Designing a minibinder for a carrier domain-containing protein

The target is a carrier domain-containing protein from Candidatus Gottesmanbacteria.

Target sequence: MNNLGSIKNIISEQFGVSDNIIEPDAKLASDLNLTQLEIIDILTILSRKLKFALPDNIDIESIKSVSDIQNLIEENSEDL

Starting binder: MSDEEAVRRNGKLIERISRRLREEGASEEERRMILRLMVAAFFAMLREVAARRGISFEELLAEVAAQDPELRRIIEEVQ

Predicted complex (target, then binder):
């Protein structure tokens, strides 16, 4: 499953980050200058757009890179 | 960015997201769950700020809530 395009679109649209630096290994705080609350905002938008449920026990400190967002989506989406 | 600016910006972000979720038709249960995550992250930030200022978390939260009644209502709703 490839959700990187959706992640890039939302981060670039909401926070003005250039698409070309939004890569799986990019660090959300240090590379993209996002706060923990901004990361939760991104996850919320993604959960509604991609139709997955955000777990209420999320360890937000563990969500540090774009790939961590990808993994969260995969873990909380049903395999189809 | 100063601690005071960070607190203000993140409080306003919580308010904006609460309004957006209602405008988008999210269920109240989903909205409250998301706001609990945001409030938990906000409280973690406030604890760090309070420690740097040498005041209690409760004292800082009271100051913030006094200055932002909408944020206070959201916090009370999800507690």
């Amino acid at each position: 499953m490839n959700n990187l395009g959706s992640i890039k679109n939302i981060i670039s649209e909401q926070f003005g980050v250039s698409d070309n630096i939004i890569e799986p290994d990019a660090k959300l705080a240090s590379d993209l200058n996002l706060t923990q609350l901004e990361i939760i905002d991104i996850l919320t938008i993604l959960s509604r757009k991609l139709k997955f449920a955000l777990p209420d026990n999320i360890d937000i400190e563990s969500i540090k890179s774009v790939s961590d967002i990808q993994n969260l989506i995969e873990e909380n989406s049903e395999d189809l | 960015m100063s601690d005071e600016e960070a607190v203000r910006r993140n409080g306003k972000l919580i308010e904006r997201i609460s309004r957006r979720l209602r405008e988008e038709g999210a269920s109240e249960e989903e909205r409250r769950m998301i706001l609990r995550l945001m409030v938990a992250a906000f409280f973690a930030m406030l604890r760090e700020v309070a420690a740097r200022r040498g005041i209690s978390f409760e004292e800082l939260l009271a100051e913030v809530a006094a200055q932002d009644p909408e944020l206070r209502r959201i916090i009370e709703e999800v507690q």

All the structures and effects described here are computed predictions, and none has been measured.

The binder's M38, in its second helix, rests against target L37 and I40. Does M38A weaken the interaction? No, the predicted interaction tightens, and this variant becomes the incumbent. Alanine only grazes those two residues, and binder A41 loses its contact with target L37. Since less contact gives a better result, methionine may be too bulky to let the surfaces settle together.

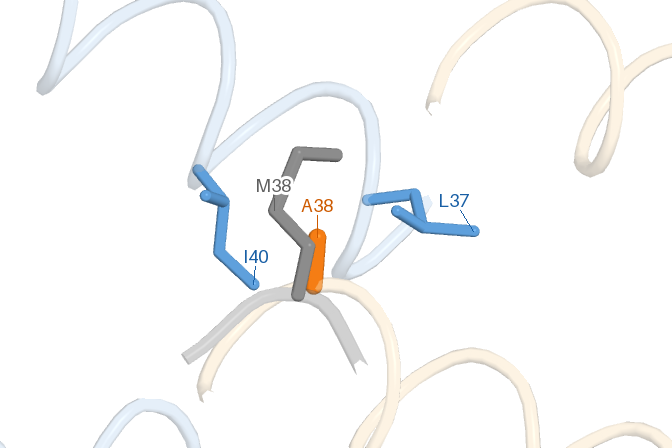
M38A beside target L37 and I40, with the old side chain in gray, the new one in orange and target residues in blue. In every panel, a dashed line is a polar contact in that particular model; a bond that most other predictions lack is treated as absent in the text.

Binder A26, in the loop after the first helix, just brushes target R48. Does the binder hold on better with A26I? No, predicted binding is far worse. Isoleucine presses against R48, but binder E24 loses its backbone hydrogen bond to that arginine. The branched side chain may disturb the fit around the loop.

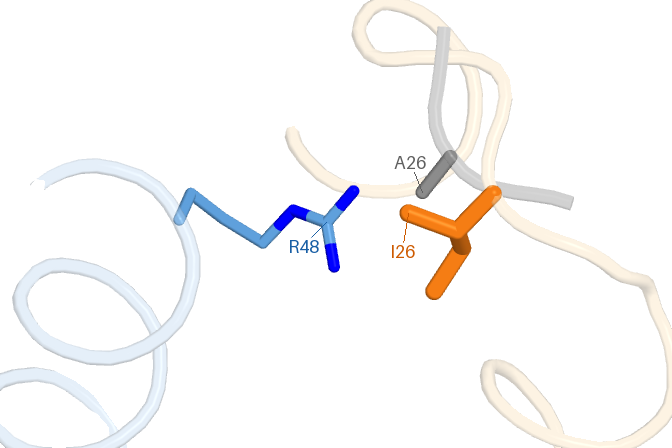
A26I with target R48.

In the first helix, binder N10 lies against target L37. Does N10E make a stronger binder, a weaker one, or no change? A stronger one, by prediction, and it becomes the incumbent, carrying M38A with it. Glutamate keeps the L37 contact and reaches target T35, touching it and forming a hydrogen bond. The extra reach seems to outweigh any repulsion from target E38 nearby.

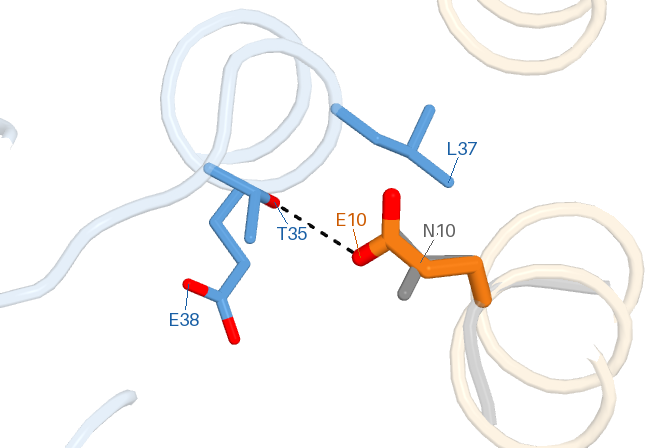
N10E with target T35, L37 and E38.

Back in the binder's loop, A26 still skims target R48. Does A26P weaken the interaction? Yes, in the model it does. Proline touches R48 just as lightly, but contacts shift elsewhere: binder L21 leaves target T44 and binder M33 leaves target D56, while others form. Like isoleucine, proline restricts the backbone and may alter how the helices sit.

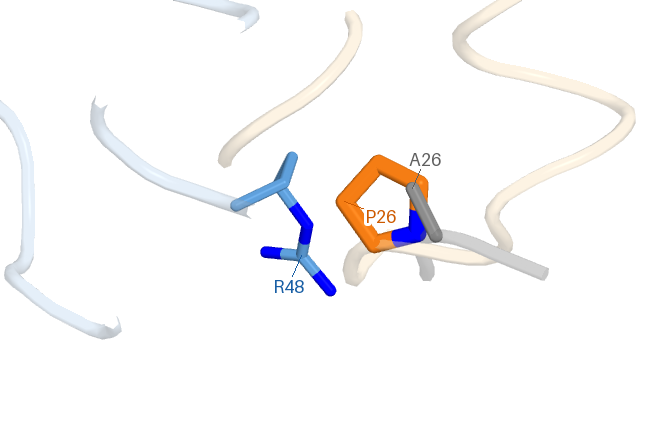
A26P with target R48.

Binder R9, in the first helix, forms a salt bridge with target E38. Is binding better with R9K? No, it is predicted to be about the same, so the incumbent stays. Lysine preserves both the positive charge and the bridge.

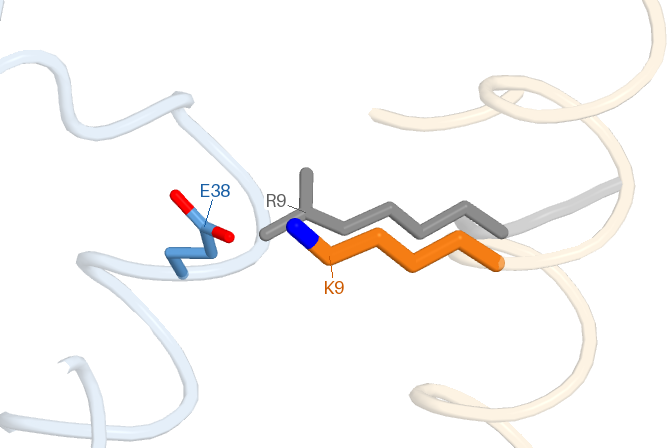
R9K with target E38.

The binder's own L37, in the second helix, meets target I58. Is L37I stronger, weaker or unchanged? The prediction is no change. Isoleucine keeps I58 and adds target I40, so this hydrophobic patch appears to accept either shape.

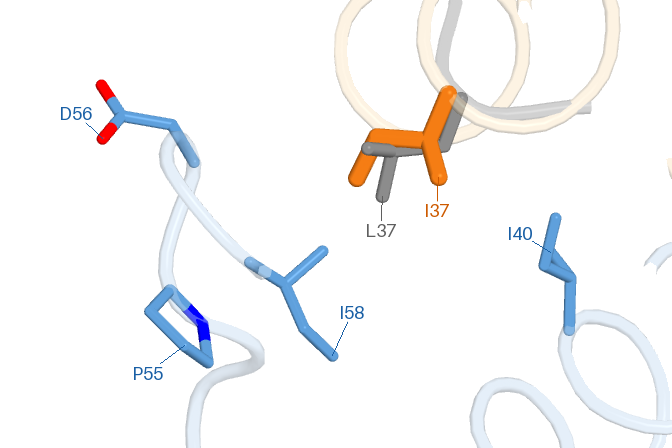
Binder L37I with target I40, P55, D56 and I58.

From the first helix, binder L13 lies across target L37, E38 and D41. Does L13Y weaken the interaction? No, the computed interaction is essentially unaffected. Tyrosine keeps these contacts and hydrogen-bonds to D41, while binder R9 loses its salt bridge and binder E10 lets go of target T35. The gain and losses may cancel.

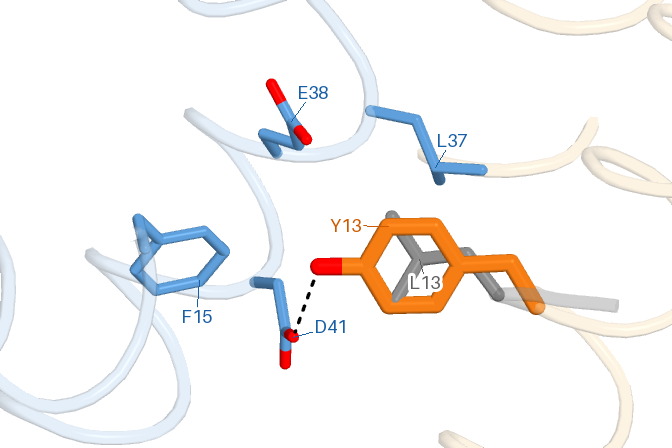
L13Y with target F15, L37, E38 and D41.

Binder E24, at the end of the first helix, holds target R48 through side-chain contact, a salt bridge and a backbone hydrogen bond. Does E24Q improve binding? No, predicted binding is worse. Glutamine keeps the contact and hydrogen bond but cannot form the salt bridge, and binder E30 loses its own bridge to R48. Charge pairing probably matters here.

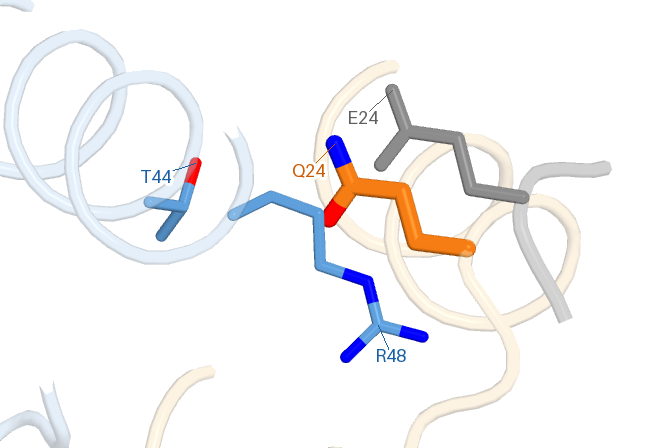
E24Q with target T44 and R48.

The incumbent still has L13 spanning target L37, E38 and D41. Where does L13P fall: stronger, weaker or no change? Much weaker, the prediction says. Proline loses D41, and the neighbors rearrange, with binder R9 reaching target T35 and the backbone of target N33. Unlike leucine or tyrosine, proline cannot donate a backbone hydrogen bond, so it likely distorts the helix.

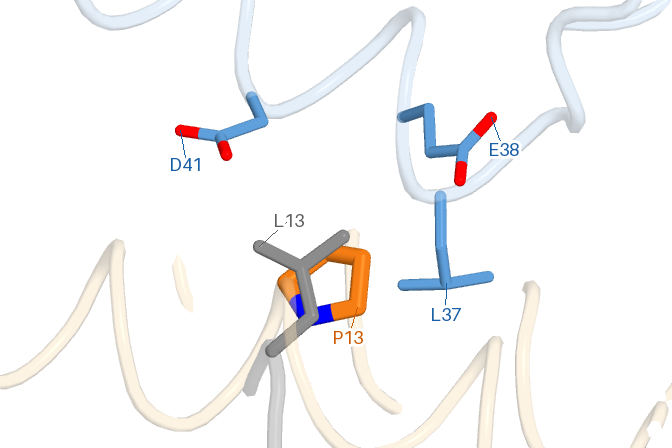
L13P with target L37, E38 and D41.

Binder A41, in the second helix, sits against target Q36. Does A41G weaken the interaction? Yes, the modelled interaction is far weaker. Glycine makes only glancing contact with target Q36 and I40. Removing the methyl group probably costs both a snug fit and some helix stability.

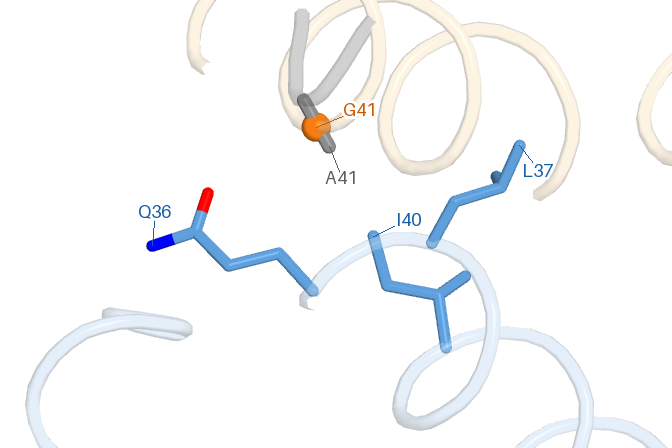
A41G with target Q36, L37 and I40.

Binder A38 makes only faint contact with target L37 and I40. Does the binder do better with A38P? No, it is expected to bind far worse. Proline presses against target I40 and T44, while binder E10 loses its hold on target T35. A kink or crowding in the second helix could be shifting the whole binder.

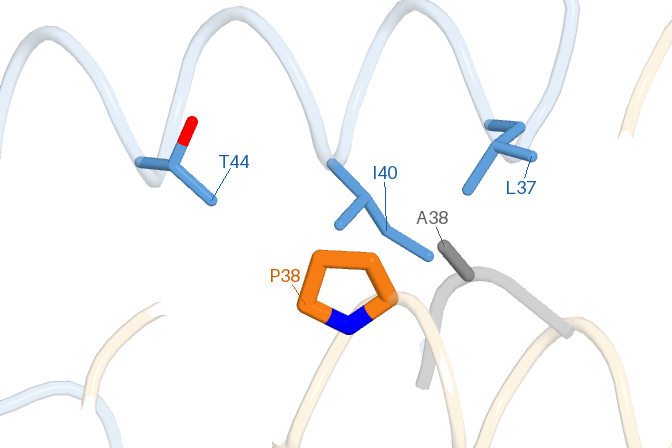
A38P with target L37, I40 and T44.

Binder M33, in the second helix, touches L54 and D56 in a target loop. Is M33L stronger, weaker or no different? No different, as computed. Leucine keeps D56 but loses L54, and binder E29 comes close to the similarly charged D56. This edge of the interface seems forgiving.

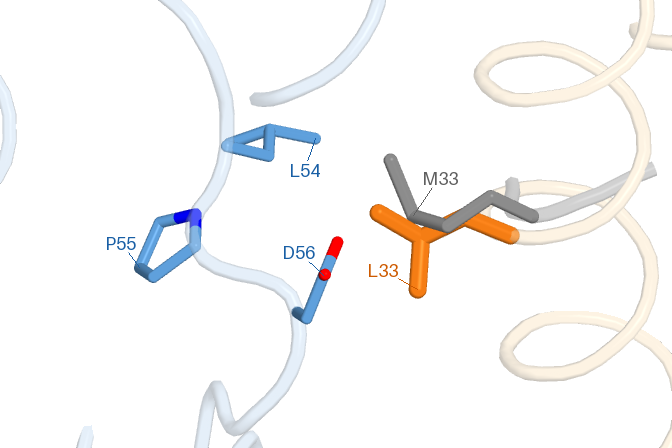
M33L with target L54, P55 and D56.

Binder A38 remains just within reach of target L37 and I40. Does A38F weaken the interaction? Yes, and the predicted loss is large. The ring contacts target L37, I40 and D41, but binder L21 moves from target T44 to R48, and binder E10 and E24 lose some contact with target T35 and R48, respectively. The ring probably acts as a wedge where there is little room.

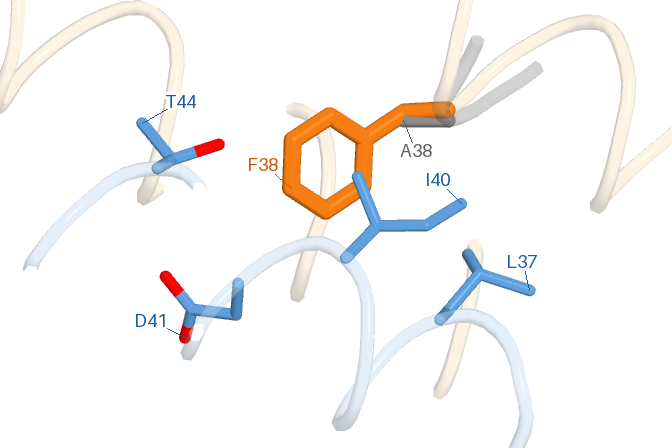
A38F with target L37, I40, D41 and T44.

In the first helix, binder L21 leans on target T44. Is binding better with L21F? No, the prediction is far worse. Phenylalanine still touches T44, while binder R20 gains a hydrogen bond to it and binder I34 reaches target L54. These contacts do not explain the drop, though the ring may fit poorly between the helices.

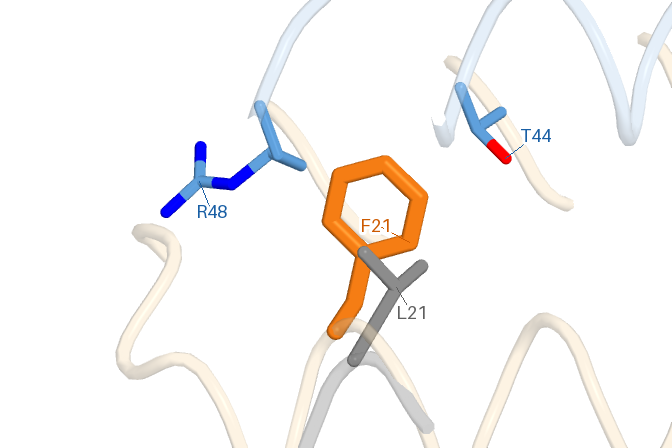
L21F with target T44 and R48.

Binder A41 still rests on target Q36. Does A41S give a stronger binder, a weaker one, or no change? No change is predicted. Serine keeps the contact and adds a hydrogen bond to Q36. Set beside glycine, this suggests that having a small side chain matters more than its polarity.

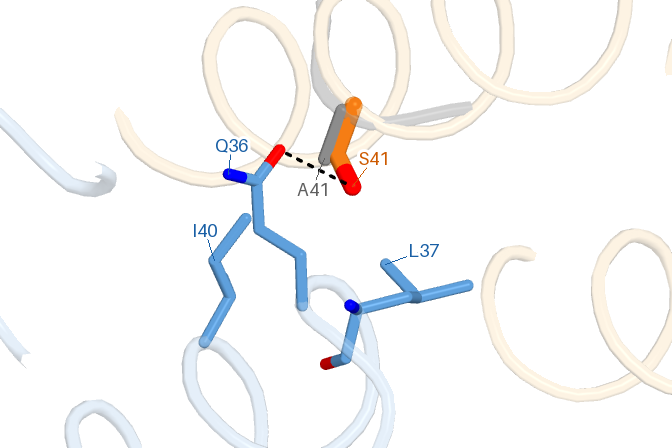
A41S with target Q36, L37 and I40.

Binder I34 meets target T44 from the second helix. Does I34N weaken the interaction? No, the modelled interaction is about the same. Asparagine still touches T44, binder R20 gains a hydrogen bond to it, and binder L21 shifts from T44 to target R48. Threonine is partly polar, which may be why it accepts either neighbor.

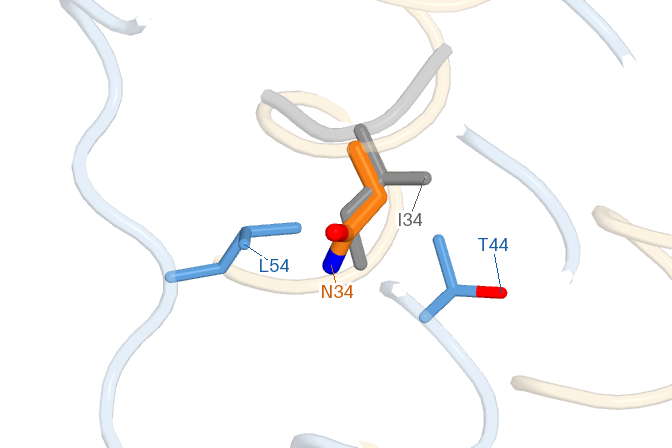
I34N with target T44 and L54.

The incumbent retains R9 and its salt bridge to target E38. Does R9I improve binding? No, predicted binding stays about level. Isoleucine makes no lasting contact with the target, so the bridge that arginine and lysine both form seems to contribute little.

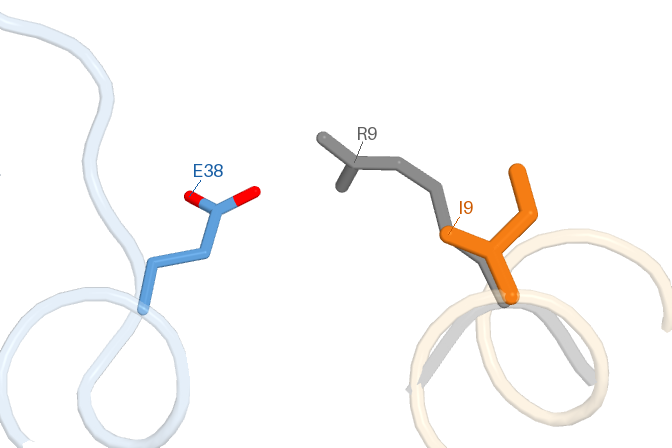
R9I with target E38.

A38M puts methionine back where the binder's alanine grazes target L37 and I40. Is the result stronger, weaker or unchanged? Weaker, by prediction. Methionine fills in against both residues and binder F42 regains target L37, but binder L21 loses target T44. As with phenylalanine, extra bulk here seems to cost fit elsewhere.

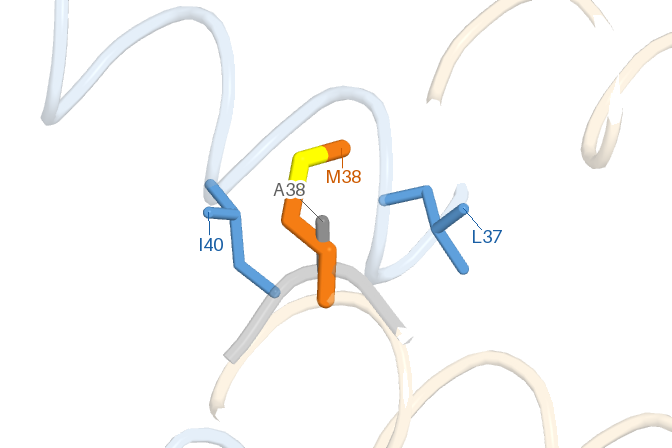
A38M with target L37 and I40.

Binder E10 touches target T35 and L37, hydrogen-bonds to T35 and sits near the negative charge of target E38. Does E10Q weaken the interaction? No, the computed interaction is essentially unaffected. Glutamine keeps the contacts and hydrogen bond without the repulsion, though binder R9 loses its salt bridge. The advantage over asparagine therefore probably comes from length rather than charge.

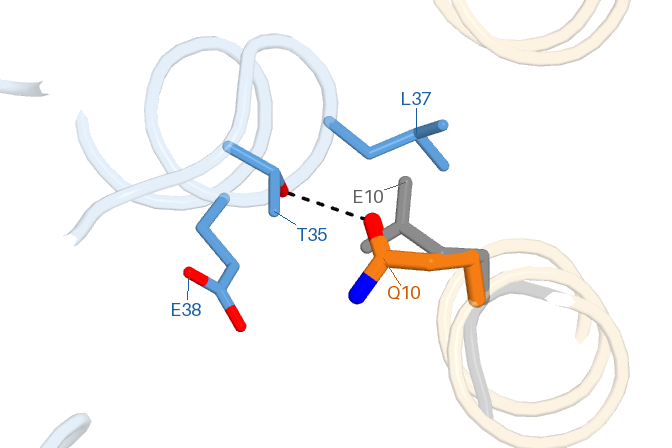
E10Q with target T35, L37 and E38.

The best design overall carries the substitutions M38A and N10E. It is predicted to bind far better than the start, and its modelled interface is a confident one.

Final binder: MSDEEAVRREGKLIERISRRLREEGASEEERRMILRLAVAAFFAMLREVAARRGISFEELLAEVAAQDPELRRIIEEVQ

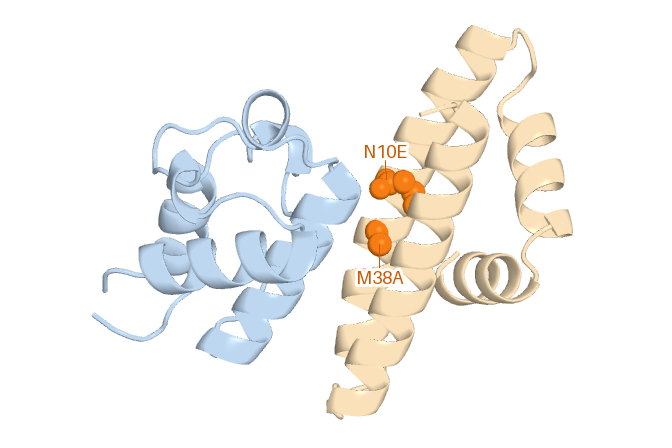
The final complex, with the target in pale blue, the binder in pale orange and the side chains that differ from the start as orange spheres.

The predictions favor a binder that fits closely along the target helix from Q36 to R48. On the binder, L13, I14, I17 and L21 supply hydrophobic contact with target L37, D41 and T44, and R20 pairs with target D41, although I14, I17 and R20 are untested by substitution. At one end, binder position 10 does best with a long polar side chain, glutamate or glutamine, that can reach target T35. At the other, the models prefer a negative charge at binder position 24, joining binder E30 around target R48.

Small side chains are favored at the other sensitive binder positions: alanine at 38 and 26, and alanine or serine at 41. Binder positions 9, 33, 34 and 37 tolerate the replacements tried, as does 13 with tyrosine, but show no predicted gain. The predictions argue against bulk at 38, isoleucine at 26, phenylalanine at 21, glycine at 41, and proline at 13, 26 or 38. Against this target, added contact often fails to help, and leaving room for the helices to sit together appears to count for more.